Client: The target is a DUF1905 domain-containing protein from Actinomycetes: MTHDASARSVDDEDDFEEFTFRARLQSDSDNAGAWTVVVWPGSYELLGSRMPVKVAGTVDDMPVSTSVLPFGDGAHMLPLRADVRRRLAARGTHLGDEVAVRLHRR

My starting binder is this nanobody: QWQLVESGGGLVQAGGSLRLSCTASGFIDSIFLIGWYRQTAGNEREWVAFITSSGLIKYADSVKGRFTISRDNAKNTVYLQMNSLKPEDTAVYYCAALPKSDIDYVHWGQGTPVTVSS

How does it sit?

Consultant: The structures are modelled, so every binding effect here is a prediction, not a measurement. Numbering is sequential along each chain, not an antibody scheme.

The binder's Phe32 in CDR1 lies against target Trp35, Met77 and Pro79. CDR2 meets the target's Asp28 loop and Phe71, while CDR3 runs beside the target strand carrying Thr66, Ser67 and Leu69. The framework also takes part, covering target Met51, Pro52 and Pro70.

Client: Is T52Y worth pursuing for binding?

Consultant: No, it is predicted to bind far worse. Binder Thr52 in CDR2 hydrogen-bonds to target Asp28. Tyrosine instead bonds to the backbone of target Pro70 and leans on target Phe71 and Met77, while binder Ser54 loses target Ser29 and Ala34. The bulky ring probably pushes CDR2 away from that loop.

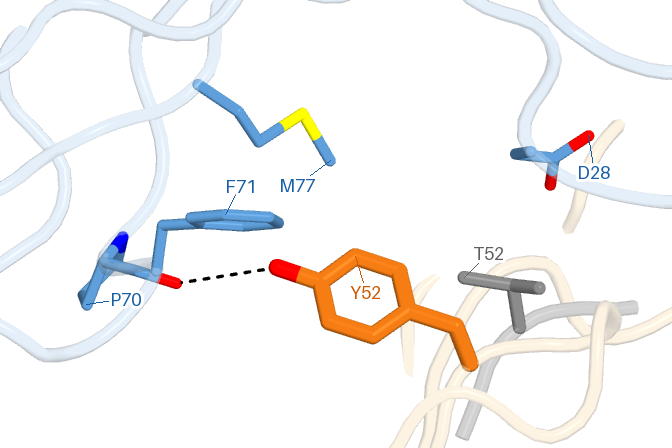
T52Y, with the old side chain gray, the new one orange, and target Asp28, Pro70, Phe71 and Met77 blue. These views use one predicted model apiece and draw its polar contacts as dashes; a bond that most other predictions lack is treated as absent in the text.

Client: After F32L, does the binder attach better?

Consultant: No, it is expected to attach less well. Of the ring's partners, target Trp35, Met77 and Pro79, leucine keeps only Trp35. It is still hydrophobic, but seems too small to span the patch.

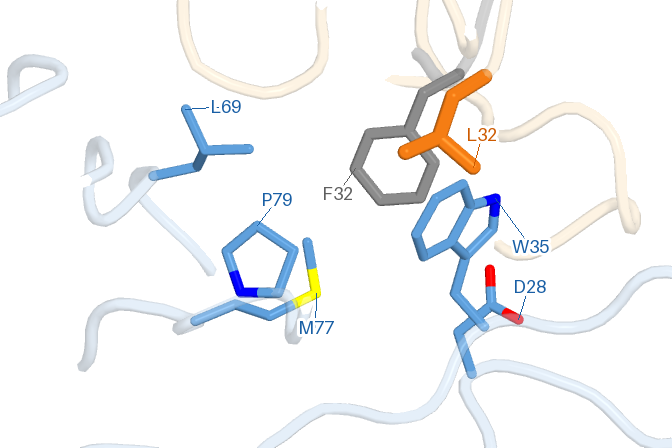
F32L beside target Trp35, Met77 and Pro79.

Client: Could K58R give a tighter hold?

Consultant: Yes, the predicted hold is tighter, making this the best design so far. Binder Lys58 in CDR2 simply rests against target Phe71. Arginine keeps that contact and adds a hydrogen bond to the same residue's backbone and a salt bridge to target Asp73. Its broad, charged tip can serve both partners, which likely explains the gain.

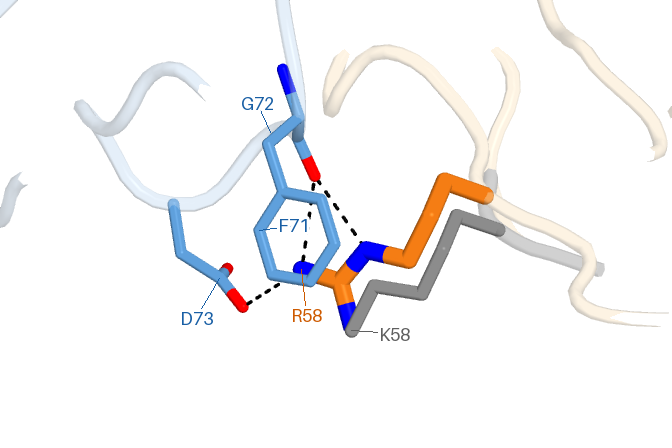
K58R beside target Phe71, Gly72 and Asp73.

Client: With K58R kept, is Y59S worth pursuing?

Consultant: Not for binding, which is predicted to be about unchanged. Binder Tyr59 in CDR2 only grazes target Gly72, and serine makes no lasting contact, so there seems little to lose here. Tyrosine stays.

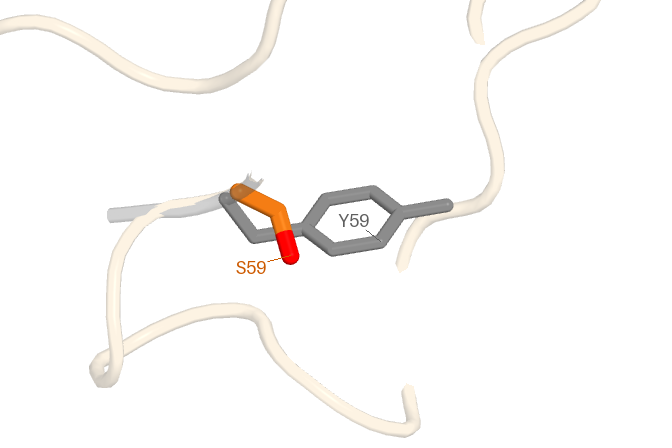
Y59S, with no target residue close enough to be drawn.

Client: Does the binder attach better after S54G?

Consultant: Yes, it attaches better in the model. Binder Ser54 in CDR2 hydrogen-bonds to target Asp28, Ser29 and Asn31, whereas glycine makes just a backbone bond to Asp28. Binder Thr52 now also settles against that aspartate. The contacts alone don't explain the gain, though glycine's flexibility may let the turn fit more easily. K58R+S54G becomes the best design so far.

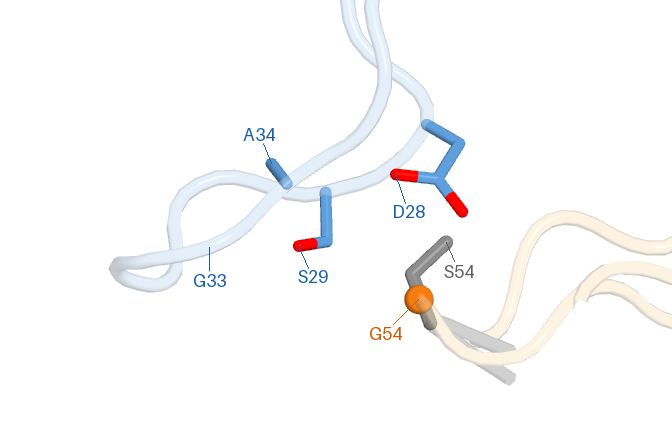
S54G beside target Asp28, Ser29, Gly33 and Ala34.

Client: Could D104E tighten the hold?

Consultant: Yes, a tighter hold is predicted. Binder Asp104 in CDR3 forms salt bridges with target Arg81 and Arg106. Glutamate keeps only the latter, but hydrogen-bonds to target Ser65 and lies against both it and target Thr66. The extra carbon apparently improves the fit along this strand. The best design so far is now K58R+S54G+D104E.

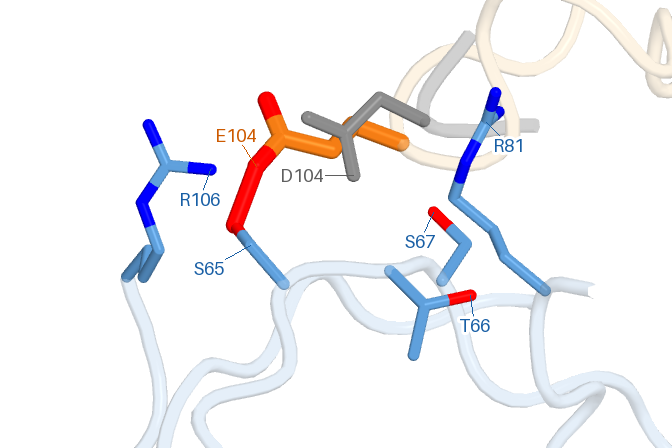
D104E beside target Ser65, Thr66, Ser67, Arg81 and Arg106.

Client: Is Y105P worth adding to that?

Consultant: No, this candidate is predicted to bind worse. Binder Tyr105 in CDR3 rests on target Lys54, and proline loses that contact. Binder Ile103 also loses its backbone bonds to target Thr66 and Ser67 and its contact with target Trp35, suggesting that the rigid proline distorts the neighbouring backbone.

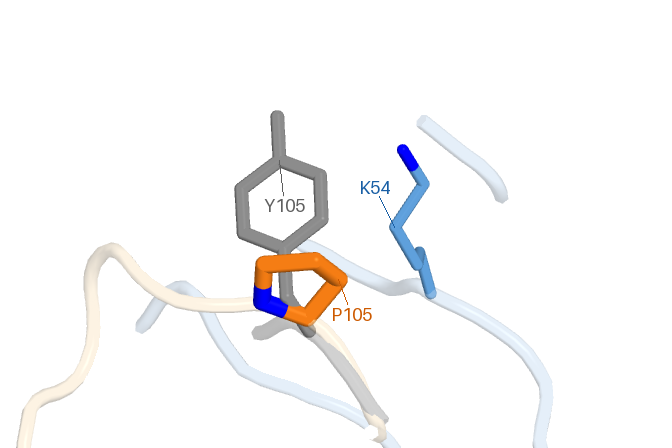
Y105P beside target Lys54.

Client: Does F50I make the binder attach better?

Consultant: No, it should attach less well, by the prediction. Binder Phe50 in CDR2 sits against target Phe71 and Met77, which isoleucine hardly reaches. A shorter, branched side chain probably leaves a gap where the ring fits.

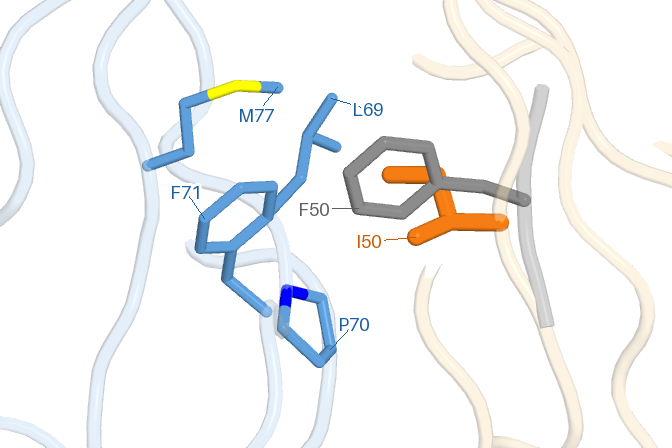
F50I beside target Leu69, Pro70, Phe71 and Met77.

Client: Could G54Y give a tighter hold?

Consultant: No, the computed hold is looser. Tyrosine touches target Ser29, Asn31, Gly33, Ala34 and Trp35, but the backbone bond moves from target Asp28 to Ser29. More contact need not mean a better fit, and making room for the ring may strain the turn.

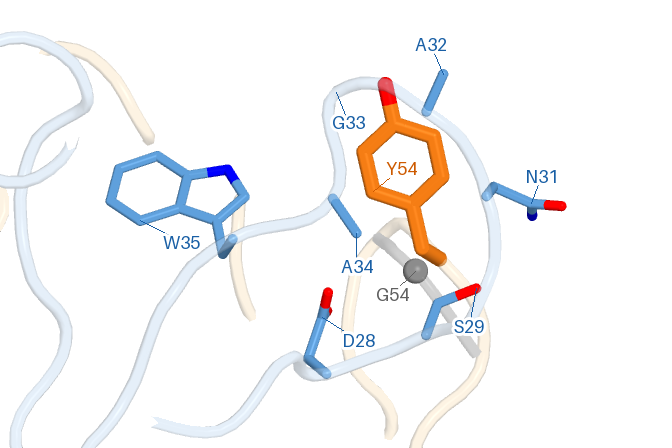
G54Y beside target Asp28, Ser29, Asn31, Ala34 and Trp35.

Client: Is R58T worth pursuing?

Consultant: No, predicted binding is far worse. Threonine still touches target Phe71, but loses arginine's bond to that backbone and its salt bridge to target Asp73. This supports the idea that reach and positive charge matter here.

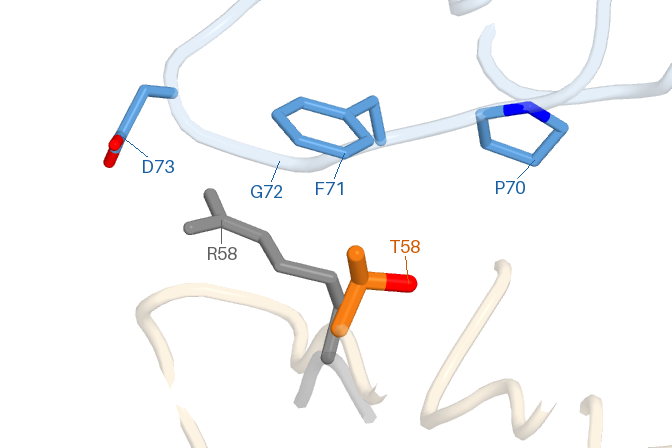
R58T beside target Pro70, Phe71, Gly72 and Asp73.

Client: After E104L, does the binder attach better?

Consultant: No, it is expected to attach about as before. Leucine gives up the hydrogen bond to target Ser65 and the salt bridge, but nestles against target Lys54, Thr66 and Arg106 and keeps the backbone bond to target Ser67. Nonpolar contact seems to compensate. Glutamate stays.

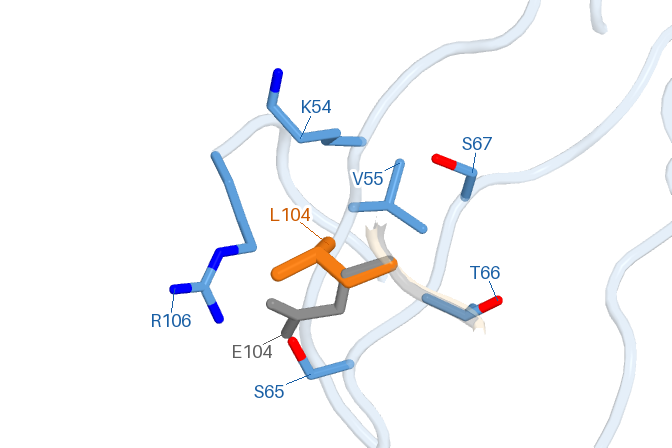
E104L beside target Lys54, Ser65, Thr66, Ser67 and Arg106.

Client: Could E104Q tighten the hold?

Consultant: No, the modelled hold stays similar, so glutamate remains. Glutamine has the same reach without the charge, keeping the bonds to target Ser65 and Ser67 and losing the salt bridge to target Arg106. That bridge appears to contribute little, especially as aspartate has it and fares worse.

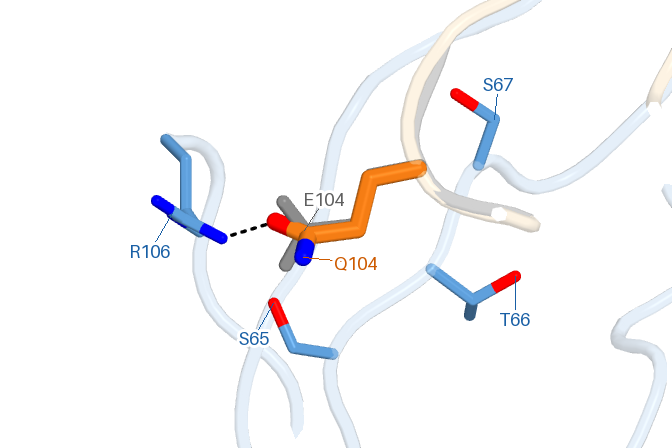
E104Q beside target Ser65, Thr66, Ser67 and Arg106.

Client: Is the L33Y candidate worth pursuing?

Consultant: Not for binding, where the prediction is about the same. Binder Leu33 in CDR1 touches target Leu69. Tyrosine adds target Met77, while binder Glu104 slips off target Thr66. There seems to be room for a ring but no net benefit, so leucine stays.

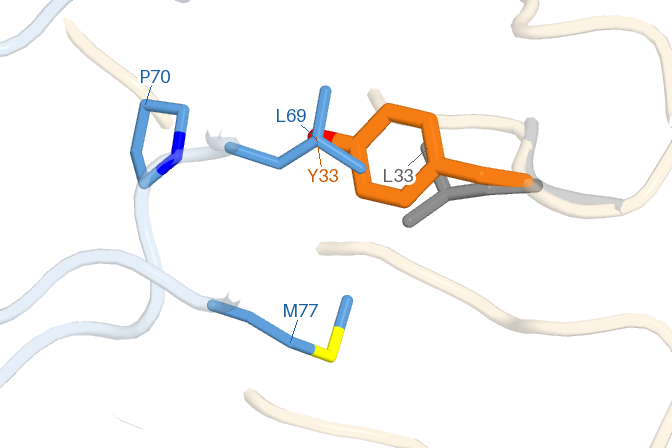
L33Y beside target Leu69, Pro70 and Met77.

Client: Does the binder attach better with L33K?

Consultant: No, it is predicted to attach far less well. Lysine touches target Leu69 and Met77 just as tyrosine does, so the partners alone don't explain it. The likely cost is taking a charge out of water and placing it among hydrophobic residues with nothing to balance it.

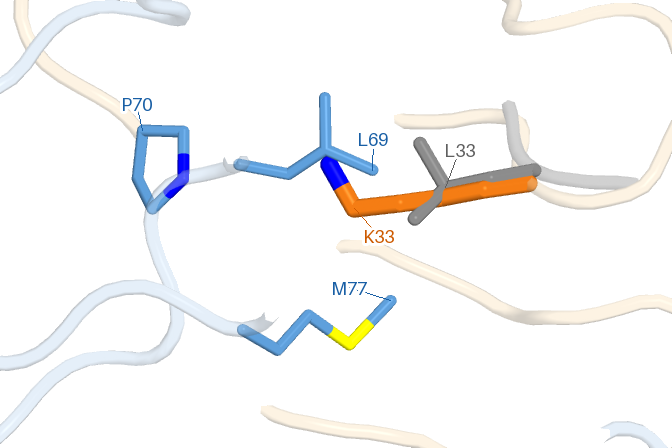
L33K beside target Leu69, Pro70 and Met77.

Client: Could G54D give a tighter hold?

Consultant: No, a looser hold is predicted. Aspartate bonds to the backbone of target Trp35, but replaces glycine's bond to target Asp28 with one to target Ser29. It also brings a negative charge near target Asp28. Repulsion may add to the cost of having a side chain in this turn.

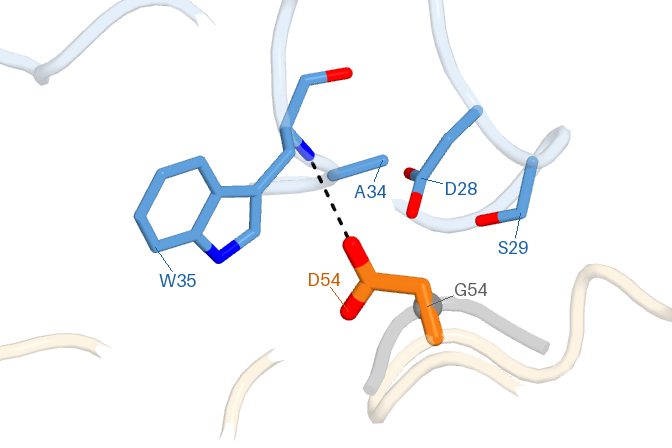
G54D beside target Asp28, Ser29, Ala34 and Trp35.

Client: Is F32I worth pursuing?

Consultant: No, it binds worse in the model. Isoleucine keeps target Trp35 and Pro79 but misses target Met77, and CDR3 loses contacts with target Trp35 and Arg81. As with leucine, an aliphatic side chain seems unable to cover what the ring covers.

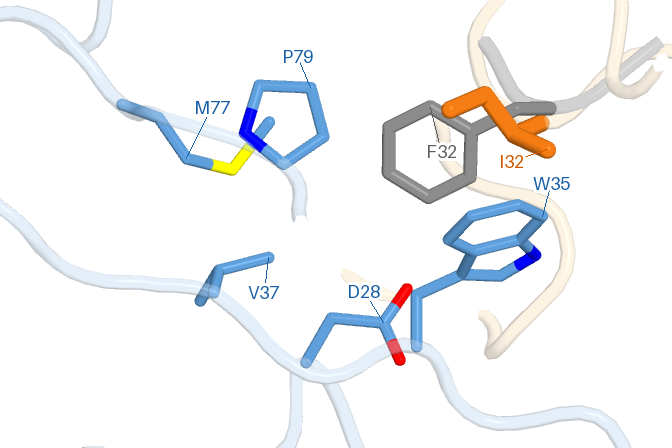
F32I beside target Trp35, Val37, Met77 and Pro79.

Client: After I103T, does the binder attach better?

Consultant: No, predicted attachment is about as before. Binder Ile103 in CDR3 touches target Trp35, Thr66, Pro79 and Arg81. Threonine swaps the packing against target Thr66 for a hydrogen bond, keeping the other partners and the backbone bonds to target Thr66 and Ser67. That preserved pairing may be why either branched residue serves. Isoleucine stays.

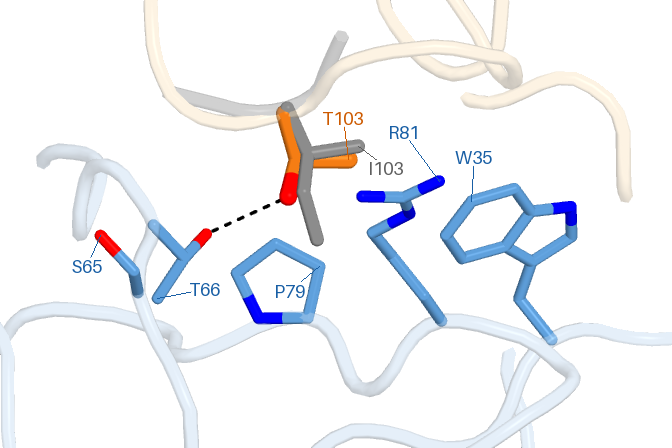
I103T beside target Trp35, Thr66, Pro79 and Arg81.

Client: Which design ranks best overall?

Consultant: K58R+S54G+D104E, which is predicted to bind far better than the start and has a confidently modelled interface. Its sequence is: QWQLVESGGGLVQAGGSLRLSCTASGFIDSIFLIGWYRQTAGNEREWVAFITSGGLIRYADSVKGRFTISRDNAKNTVYLQMNSLKPEDTAVYYCAALPKSDIEYVHWGQGTPVTVSS

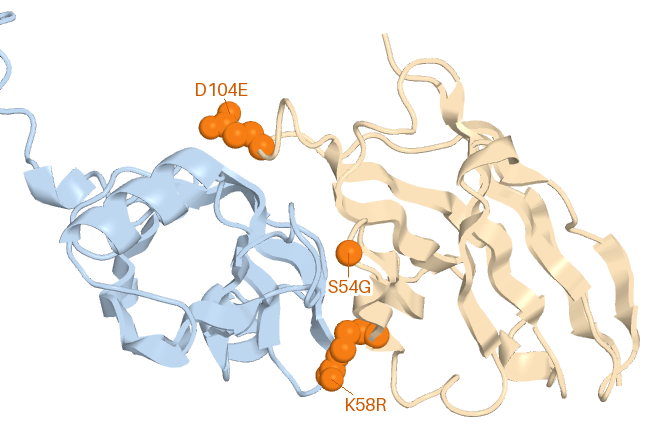
The whole final complex, with the target pale blue, the binder pale orange and the side chains that differ from the start as orange spheres.

Client: What does this target want from a binder?

Consultant: The predictions favor aromatic rings at binder positions 32 and 50, covering target Trp35, Phe71, Met77 and Pro79, with an uncharged, largely hydrophobic residue at binder position 33 against target Leu69. In CDR2 they favor a small threonine at 52 and glycine at 54 beside target Asp28, and arginine at 58 to reach target Phe71 and Asp73.

In CDR3 they favor intact backbone bonds to target Thr66 and Ser67, with more freedom in the side chains. Isoleucine or threonine suits binder position 103, and glutamate, glutamine or leucine suits 104 better than aspartate.

On the binder, they argue against smaller aliphatic residues at 32 or 50, lysine at 33, a bulky ring at 52, bulk or negative charge at 54, a short side chain at 58, and proline at 105.